Mutating an antibody against a Saccharospirillum DUF3024 protein

The target was a DUF3024 domain-containing protein from Saccharospirillum: MSASVENPVTLPEFVRRQAEHSLARFLEHRRRGIELTGQLYKTALVIQQTTPHPLTRETVTLPIALLNWHEDRWRLYFRGTRGRWLRVPDSPELSRPEPLLDAVYDDQLGIFWRQ

The starting binder was an antibody Fv: VH: QVQLPESGPRLVKPSETLSLTCSVSGESIISYRNQWTWIRQHPGKGLEWIGNINATGSTEYSPSLKTRLTISIDTSKNQFYLRLNSATAADTAVYYCAREREIEENDVTLGYVMDVWGQGTTVTVSS VL: DIVMTQSPLSLPVTPGEPASISCRSSQSLPESPFGNYVDWYLQKPGQSPQLLIYLASNRASGVPDRFSGSGSGTYFTLKISRVEAEDVGVYYCMQSLQEPLTFGQGTKVEIK

At the site, the antibody's CDR-H3 loop reached from target Tyr41 to a basic patch of Arg79, Arg82 and Arg84. CDR-L1 covered target Leu66, Tyr77 and Trp85, while CDR-H1 lay against target His53, Leu55, Val60 and Leu62.

All structures and binding effects here were predicted by computation, and none was measured. Antibody residues are marked VH or VL and numbered sequentially along each chain, and unmarked residues belong to the target. Each variant was built on the best design so far, the incumbent, and compared with it.

The first variant combined VH Glu102→Asp with VL Asn36→Thr. The glutamate had formed a salt bridge with Arg79, while the asparagine had no steady contact. The pair ranked higher than the start and became the incumbent. Neither new residue touched the target steadily, though VH Ile30 gained a backbone hydrogen bond to His53. The contacts did not readily explain the gain.

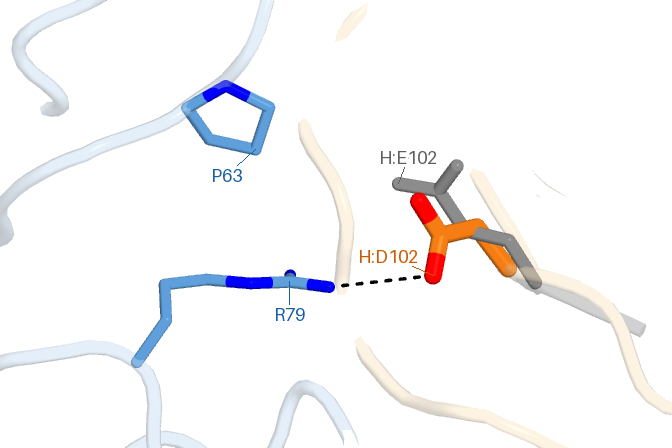
VH Glu102→Asp near Pro63 and Arg79, with the old side chain gray, the new one orange and target residues blue. The close-ups each come from a single predicted structure, whose polar contacts are dashed; only those that persist from model to model count as bonds in the text.

VH Glu100→Asp shortened the side chain that formed a salt bridge with Arg82. Predicted affinity was higher, and the mutation was kept. The aspartate preserved the bridge, and the backbone of VH Tyr112 now hydrogen-bonded to Arg82. The shorter acid may have held that arginine closer to the loop.

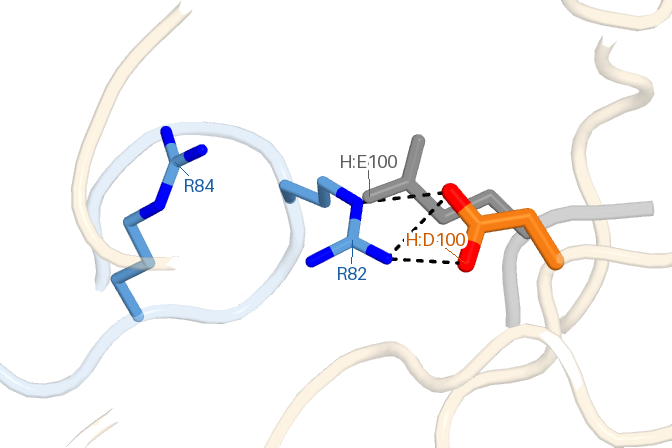
VH Glu100→Asp with Arg82 and Arg84.

Next came VH Asp100→Leu and VH Tyr112→Ser, replacing that aspartate and a tyrosine lying against Arg82 and Gly83. Together they were predicted to be neutral, so the incumbent stayed. Both new residues touched Arg82, the serine bonded to its backbone, and VH Glu60 supplied a new salt bridge to it. That substitute acid perhaps offset the loss.

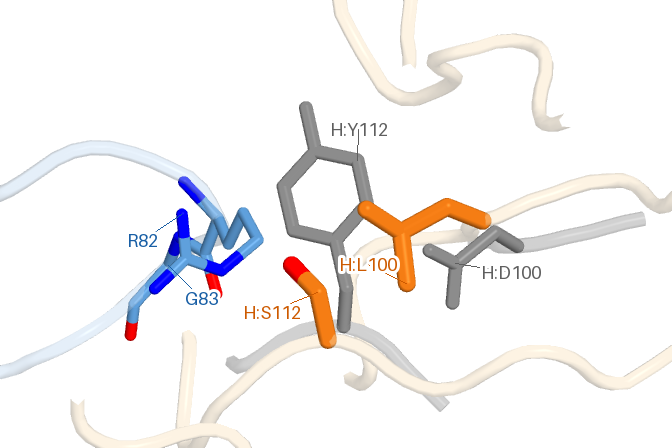
VH Tyr112→Ser and VH Asp100→Leu beside Arg82 and Gly83.

Another variant carried VH Asn106→Ser, VH Asp107→Ser and VL Pro33→Lys. The asparagine had contacted Gln39 and Tyr41, the aspartate's backbone had bonded to Gln48, and the proline had nestled against Leu66, Asn68 and Tyr77. It scored far below the incumbent. The lysine bonded to Thr43 but left Leu66 and Tyr77, and the serines lost the backbone bonds to Gln39 and Gln48. Either the lost nonpolar packing or a loosened CDR-H3 could have been responsible.

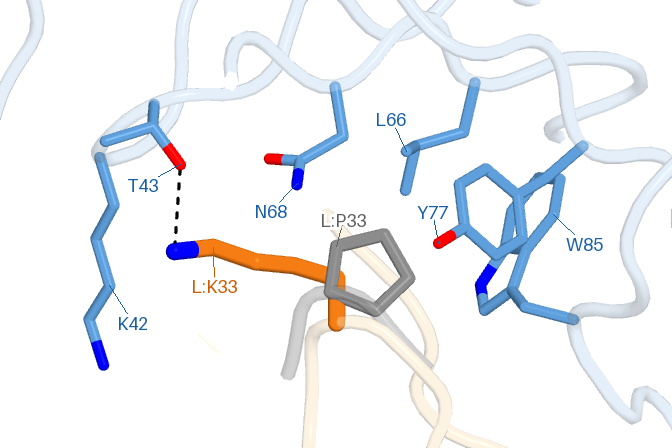
VL Pro33→Lys among Thr43, Leu66, Asn68 and Tyr77.

VH Thr56→Ile, VH Thr109→Ser and VH Gly111→Thr were tried together. The first threonine had touched Leu55, the second had hydrogen-bonded to Arg79 and, through its backbone, Trp85, and the glycine had grazed the basic patch. The set was predicted to be beneficial and was carried forward. The isoleucine stayed on Leu55, the serine kept the Trp85 bond and met Pro63, and VH Thr111 remained peripheral. VH Asn106 also reached Pro8. A more hydrophobic partner for Leu55 plausibly helped, but no mutation was tested alone.

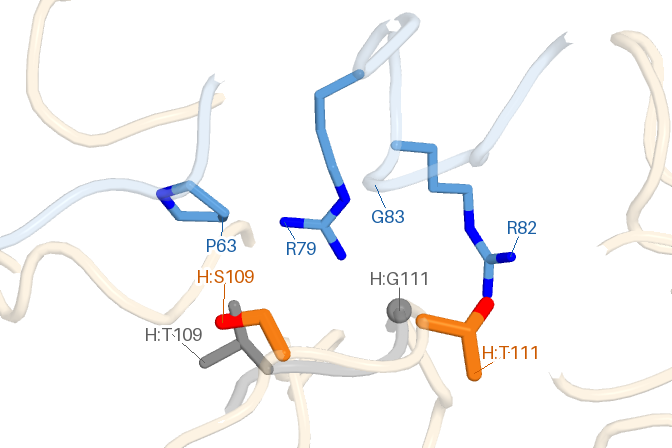
VH Thr109→Ser and VH Gly111→Thr near Pro63, Arg79, Arg82 and Gly83.

Then came VH Arg33→Tyr, VH Leu110→Met and VH Tyr112→Arg. The original arginine had no steady contact, the leucine had rested on Tyr41, and the tyrosine on Arg82 and Gly83. Predicted affinity was much lower. Although VH Tyr33 bonded to the Thr61 backbone, the methionine left Tyr41, and VH Arg112 sat close to Arg79. Repulsion between those positive charges was a likely contributor.

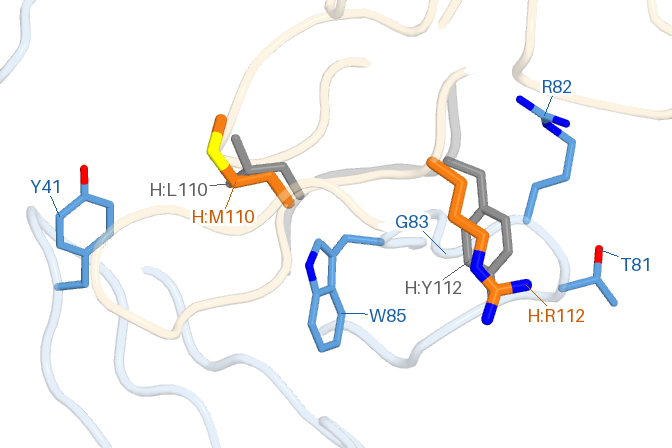
VH Tyr112→Arg and VH Leu110→Met with Tyr41, Arg82, Gly83 and Trp85.

The next variant joined VH Val113→Tyr, VL Pro33→Tyr and VL Leu97→Phe. The valine had brushed Arg82, the proline had covered Leu66, Asn68 and Tyr77, and the leucine's backbone had bonded to Arg84. It ranked far lower. Yet VL Tyr33 kept the proline's partners and added hydrogen bonds to Tyr41 and Thr43, while the phenylalanine reached Leu86. CDR-H3, meanwhile, lost backbone bonds to Gln48 and Arg82, suggesting that the added bulk gained local contact at that loop's expense.

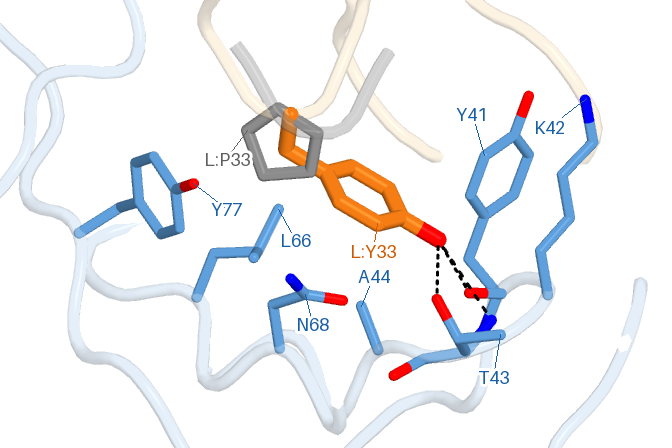
VL Pro33→Tyr among Tyr41, Thr43, Leu66, Asn68 and Tyr77.

VH Glu105→Gln removed the charge from a side chain resting on Tyr41. It was predicted to be harmless, but brought no gain and was not kept. Glutamine made the same contact, so shape apparently mattered more than charge here.

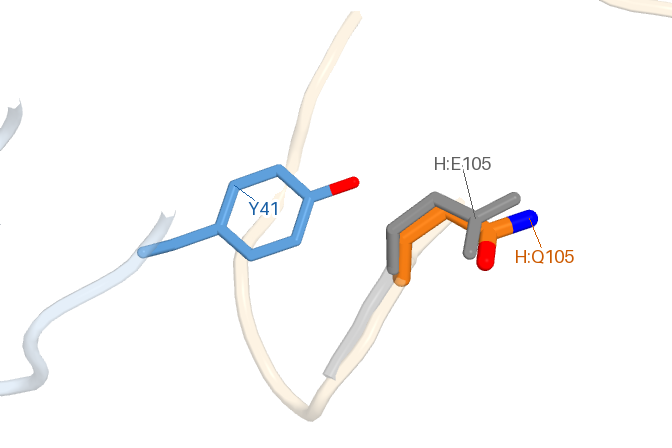
VH Glu105→Gln beside Tyr41.

VH Asp100→Ser and VH Tyr112→Arg again replaced the acid paired with Arg82 and the ring lying against it. This combination was predicted to be strongly deleterious. The serine made no steady contact, and the arginine touched Arg82 and bonded to the Thr81 backbone. VH Glu60 bridged to Arg82, as in the neutral leucine and serine variant, but probably could not offset both a lost acid and an added positive charge.

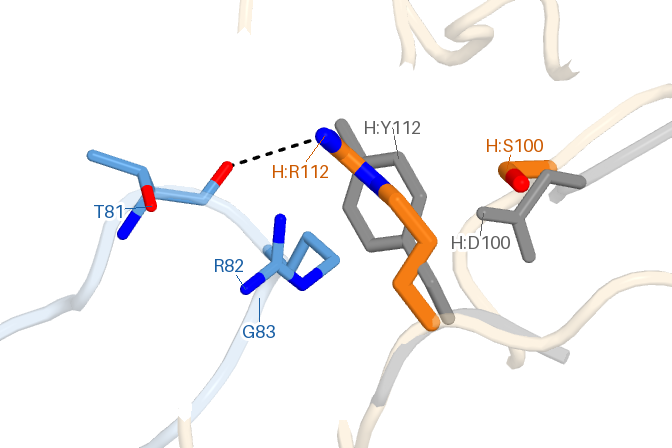
VH Tyr112→Arg and VH Asp100→Ser near Thr81, Arg82 and Gly83.

VH Asp107→Ala was paired with VH Thr111→Asn. The aspartate had bonded to Gln48 through its backbone, and the threonine had skimmed the basic patch. The variant scored far below the incumbent. Alanine kept the bond and asparagine had no steady partner, but contacts shifted along the loop. VH Glu105 left Tyr41, and VH Asp102 lost a salt bridge to Arg79 that it had by then acquired. The replaced residues may have supported the loop's shape.

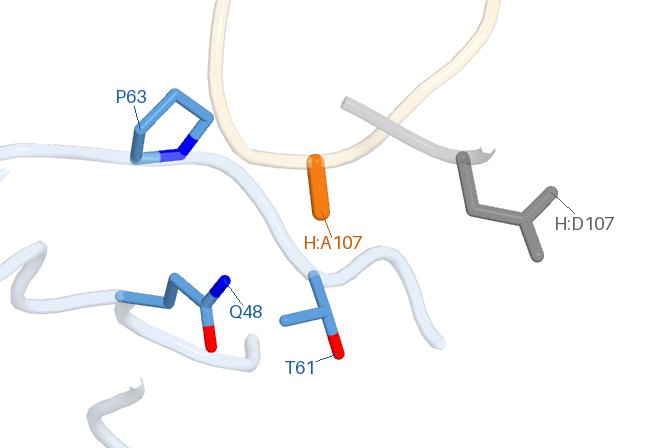
VH Asp107→Ala near Gln48, Thr61 and Pro63, with the old binder superimposed on the new pose.

VL Tyr37→Val replaced a tyrosine that lay against Arg84 and hydrogen-bonded to the Trp85 backbone. The mutation was predicted to be harmful. Valine made neither contact, presumably being too short, and VL Ser96 also lost its backbone bond to Arg84.

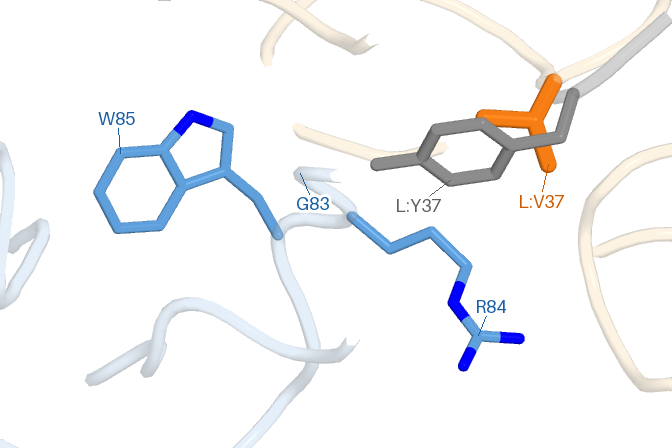
VL Tyr37→Val with Gly83, Arg84 and Trp85.

VH Tyr32→Gly and VH Tyr112→Val exchanged two rings, the first on His53, Val60 and Leu62, the second on Arg82 and Gly83. Predicted affinity was lower. Valine kept the packing but not the backbone bond to Arg82, while glycine only grazed His53. Losing the ring over Val60 and Leu62 was a plausible cost, even though VH Arg33 moved onto Leu62.

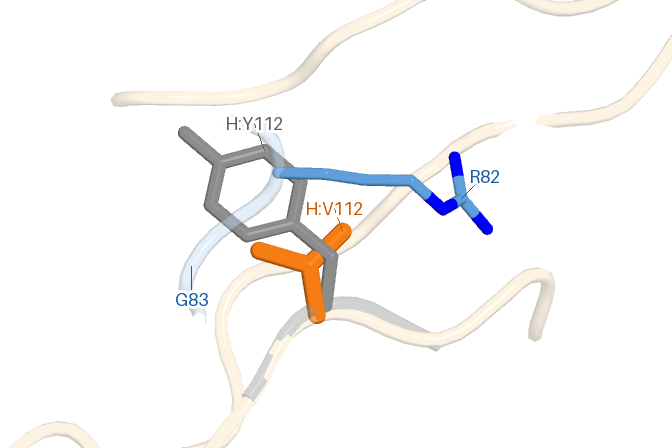
VH Tyr112→Val beside Arg82 and Gly83.

Another variant brought together VH Ile30→Thr, VL Tyr37→Phe and VL Gln98→Glu. The isoleucine had touched Leu55 and Thr56, the tyrosine had engaged Arg84 and Trp85, and the glutamine had brushed Arg84. It ranked about level with the incumbent, which stayed. Threonine and glutamate made only glancing contact, while phenylalanine lay against Arg84 and Leu86 without the Trp85 bond. Set beside the valine result, this suggested that the ring at VL position 37 mattered more than its hydroxyl.

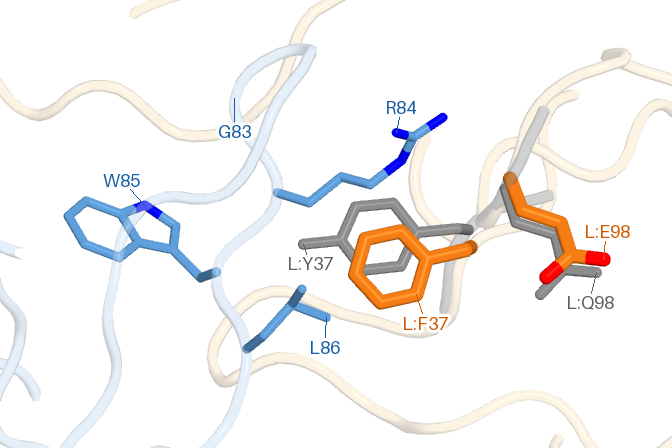
VL Tyr37→Phe and VL Gln98→Glu near Arg84, Trp85 and Leu86.

VH Ile30→Pro and VL Phe34→Tyr altered the isoleucine on Leu55 and Thr56 and a ring set among Tyr41, Ala44, Leu66 and Trp85. The pair scored below the incumbent. Proline hardly reached the target, and tyrosine lost Ala44. Weaker packing on Leu55, or a hydroxyl in largely nonpolar surroundings, might have accounted for the drop.

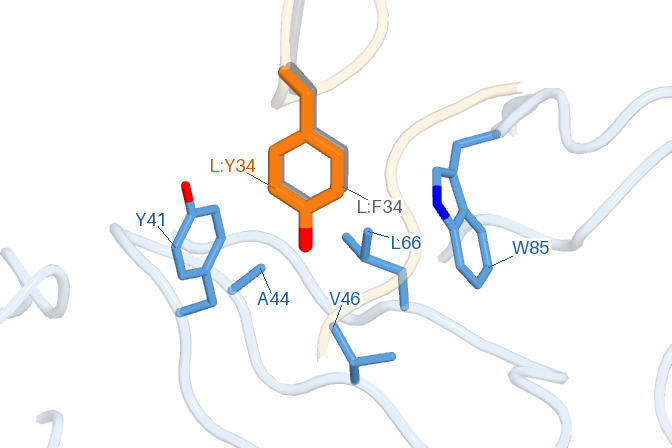
VL Phe34→Tyr among Tyr41, Ala44, Val46, Leu66 and Trp85.

VH Ile30→Val, VH Tyr32→Gly and VH Tyr112→Glu changed residues lying on Leu55, on Val60 and Leu62, and on Arg82, respectively. This variant ranked lower. Valine held on to Leu55 and glycine had no steady contact, while glutamate touched Arg82 and Gly83 without forming a salt bridge. Both variants lacking VH Tyr32 had thus fallen, which pointed to that ring, although both also replaced VH Tyr112.

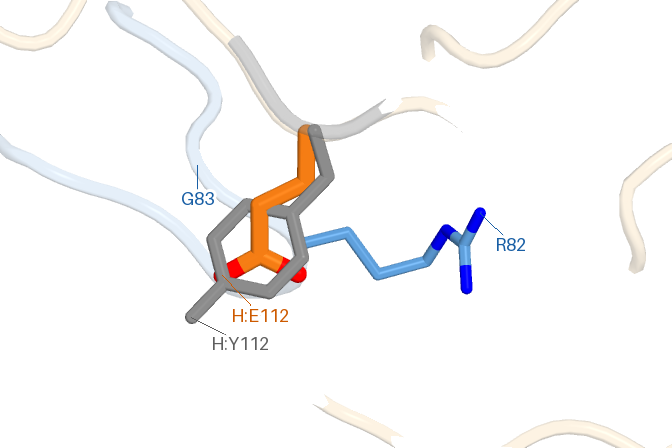
VH Tyr112→Glu beside Arg82 and Gly83.

VH Asp102→Arg, VH Leu110→Pro and VL Phe34→Arg replaced the acid paired with Arg79, the leucine on Tyr41, and the ring among Tyr41, Ala44, Leu66 and Trp85. They were predicted to be severely harmful. The complex could not be modelled reliably, so the new contacts were unknown. Charge repulsion, a constrained loop and a charge in a nonpolar site were all possible causes.

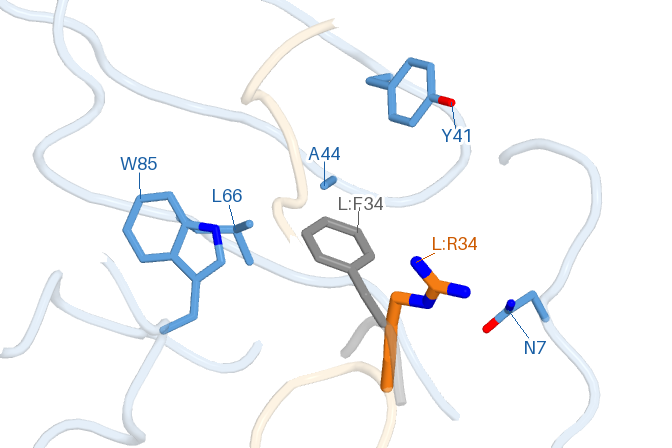
VL Phe34→Arg with Asn7, Tyr41, Ala44, Leu66 and Trp85.

The best design overall was the fifth variant, carrying VH Thr56→Ile, VH Glu100→Asp, VH Glu102→Asp, VH Thr109→Ser, VH Gly111→Thr and VL Asn36→Thr. It ranked far higher than the start, and its interface was predicted with confidence.

Its sequence was: VH: QVQLPESGPRLVKPSETLSLTCSVSGESIISYRNQWTWIRQHPGKGLEWIGNINAIGSTEYSPSLKTRLTISIDTSKNQFYLRLNSATAADTAVYYCARDRDIEENDVSLTYVMDVWGQGTTVTVSS VL: DIVMTQSPLSLPVTPGEPASISCRSSQSLPESPFGTYVDWYLQKPGQSPQLLIYLASNRASGVPDRFSGSGSGTYFTLKISRVEAEDVGVYYCMQSLQEPLTFGQGTKVEIK

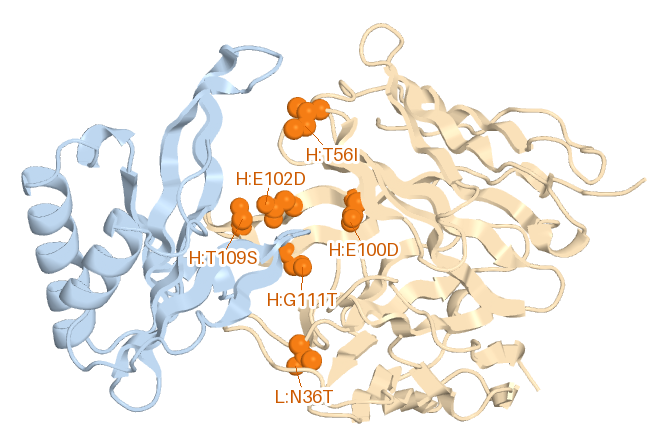
The final complex, with the target pale blue, the binder pale orange and side chains that differ from the start as orange spheres.

Against the target's basic patch, the predictions favored short acids: VH Asp100 facing Arg82, the only gain traced to a single mutation, and VH Asp102 facing Arg79. They also favored rings on the exposed surfaces, with VH Tyr32 over Val60 and Leu62, VL Phe34 among Tyr41, Leu66 and Trp85, and tyrosine or phenylalanine at VL position 37 against Arg84. The best model placed compact VL Pro33 on Leu66 and Tyr77 and nonpolar VH Ile56 on Leu55, while the CDR-H3 backbone bonded to Gln48, Arg82 and Trp85.

The predictions disfavored arginine at VH position 112, large residues at VL position 33, loss of the rings at VH position 32 or VL position 37, and replacement of VH Asp107 or VH Leu110. Most of those warnings came from combined mutations and so remained tentative. Taken together, they favored a binder that kept its aromatic packing, brought no new positive charge to the target's arginines, and preserved the shape of CDR-H3.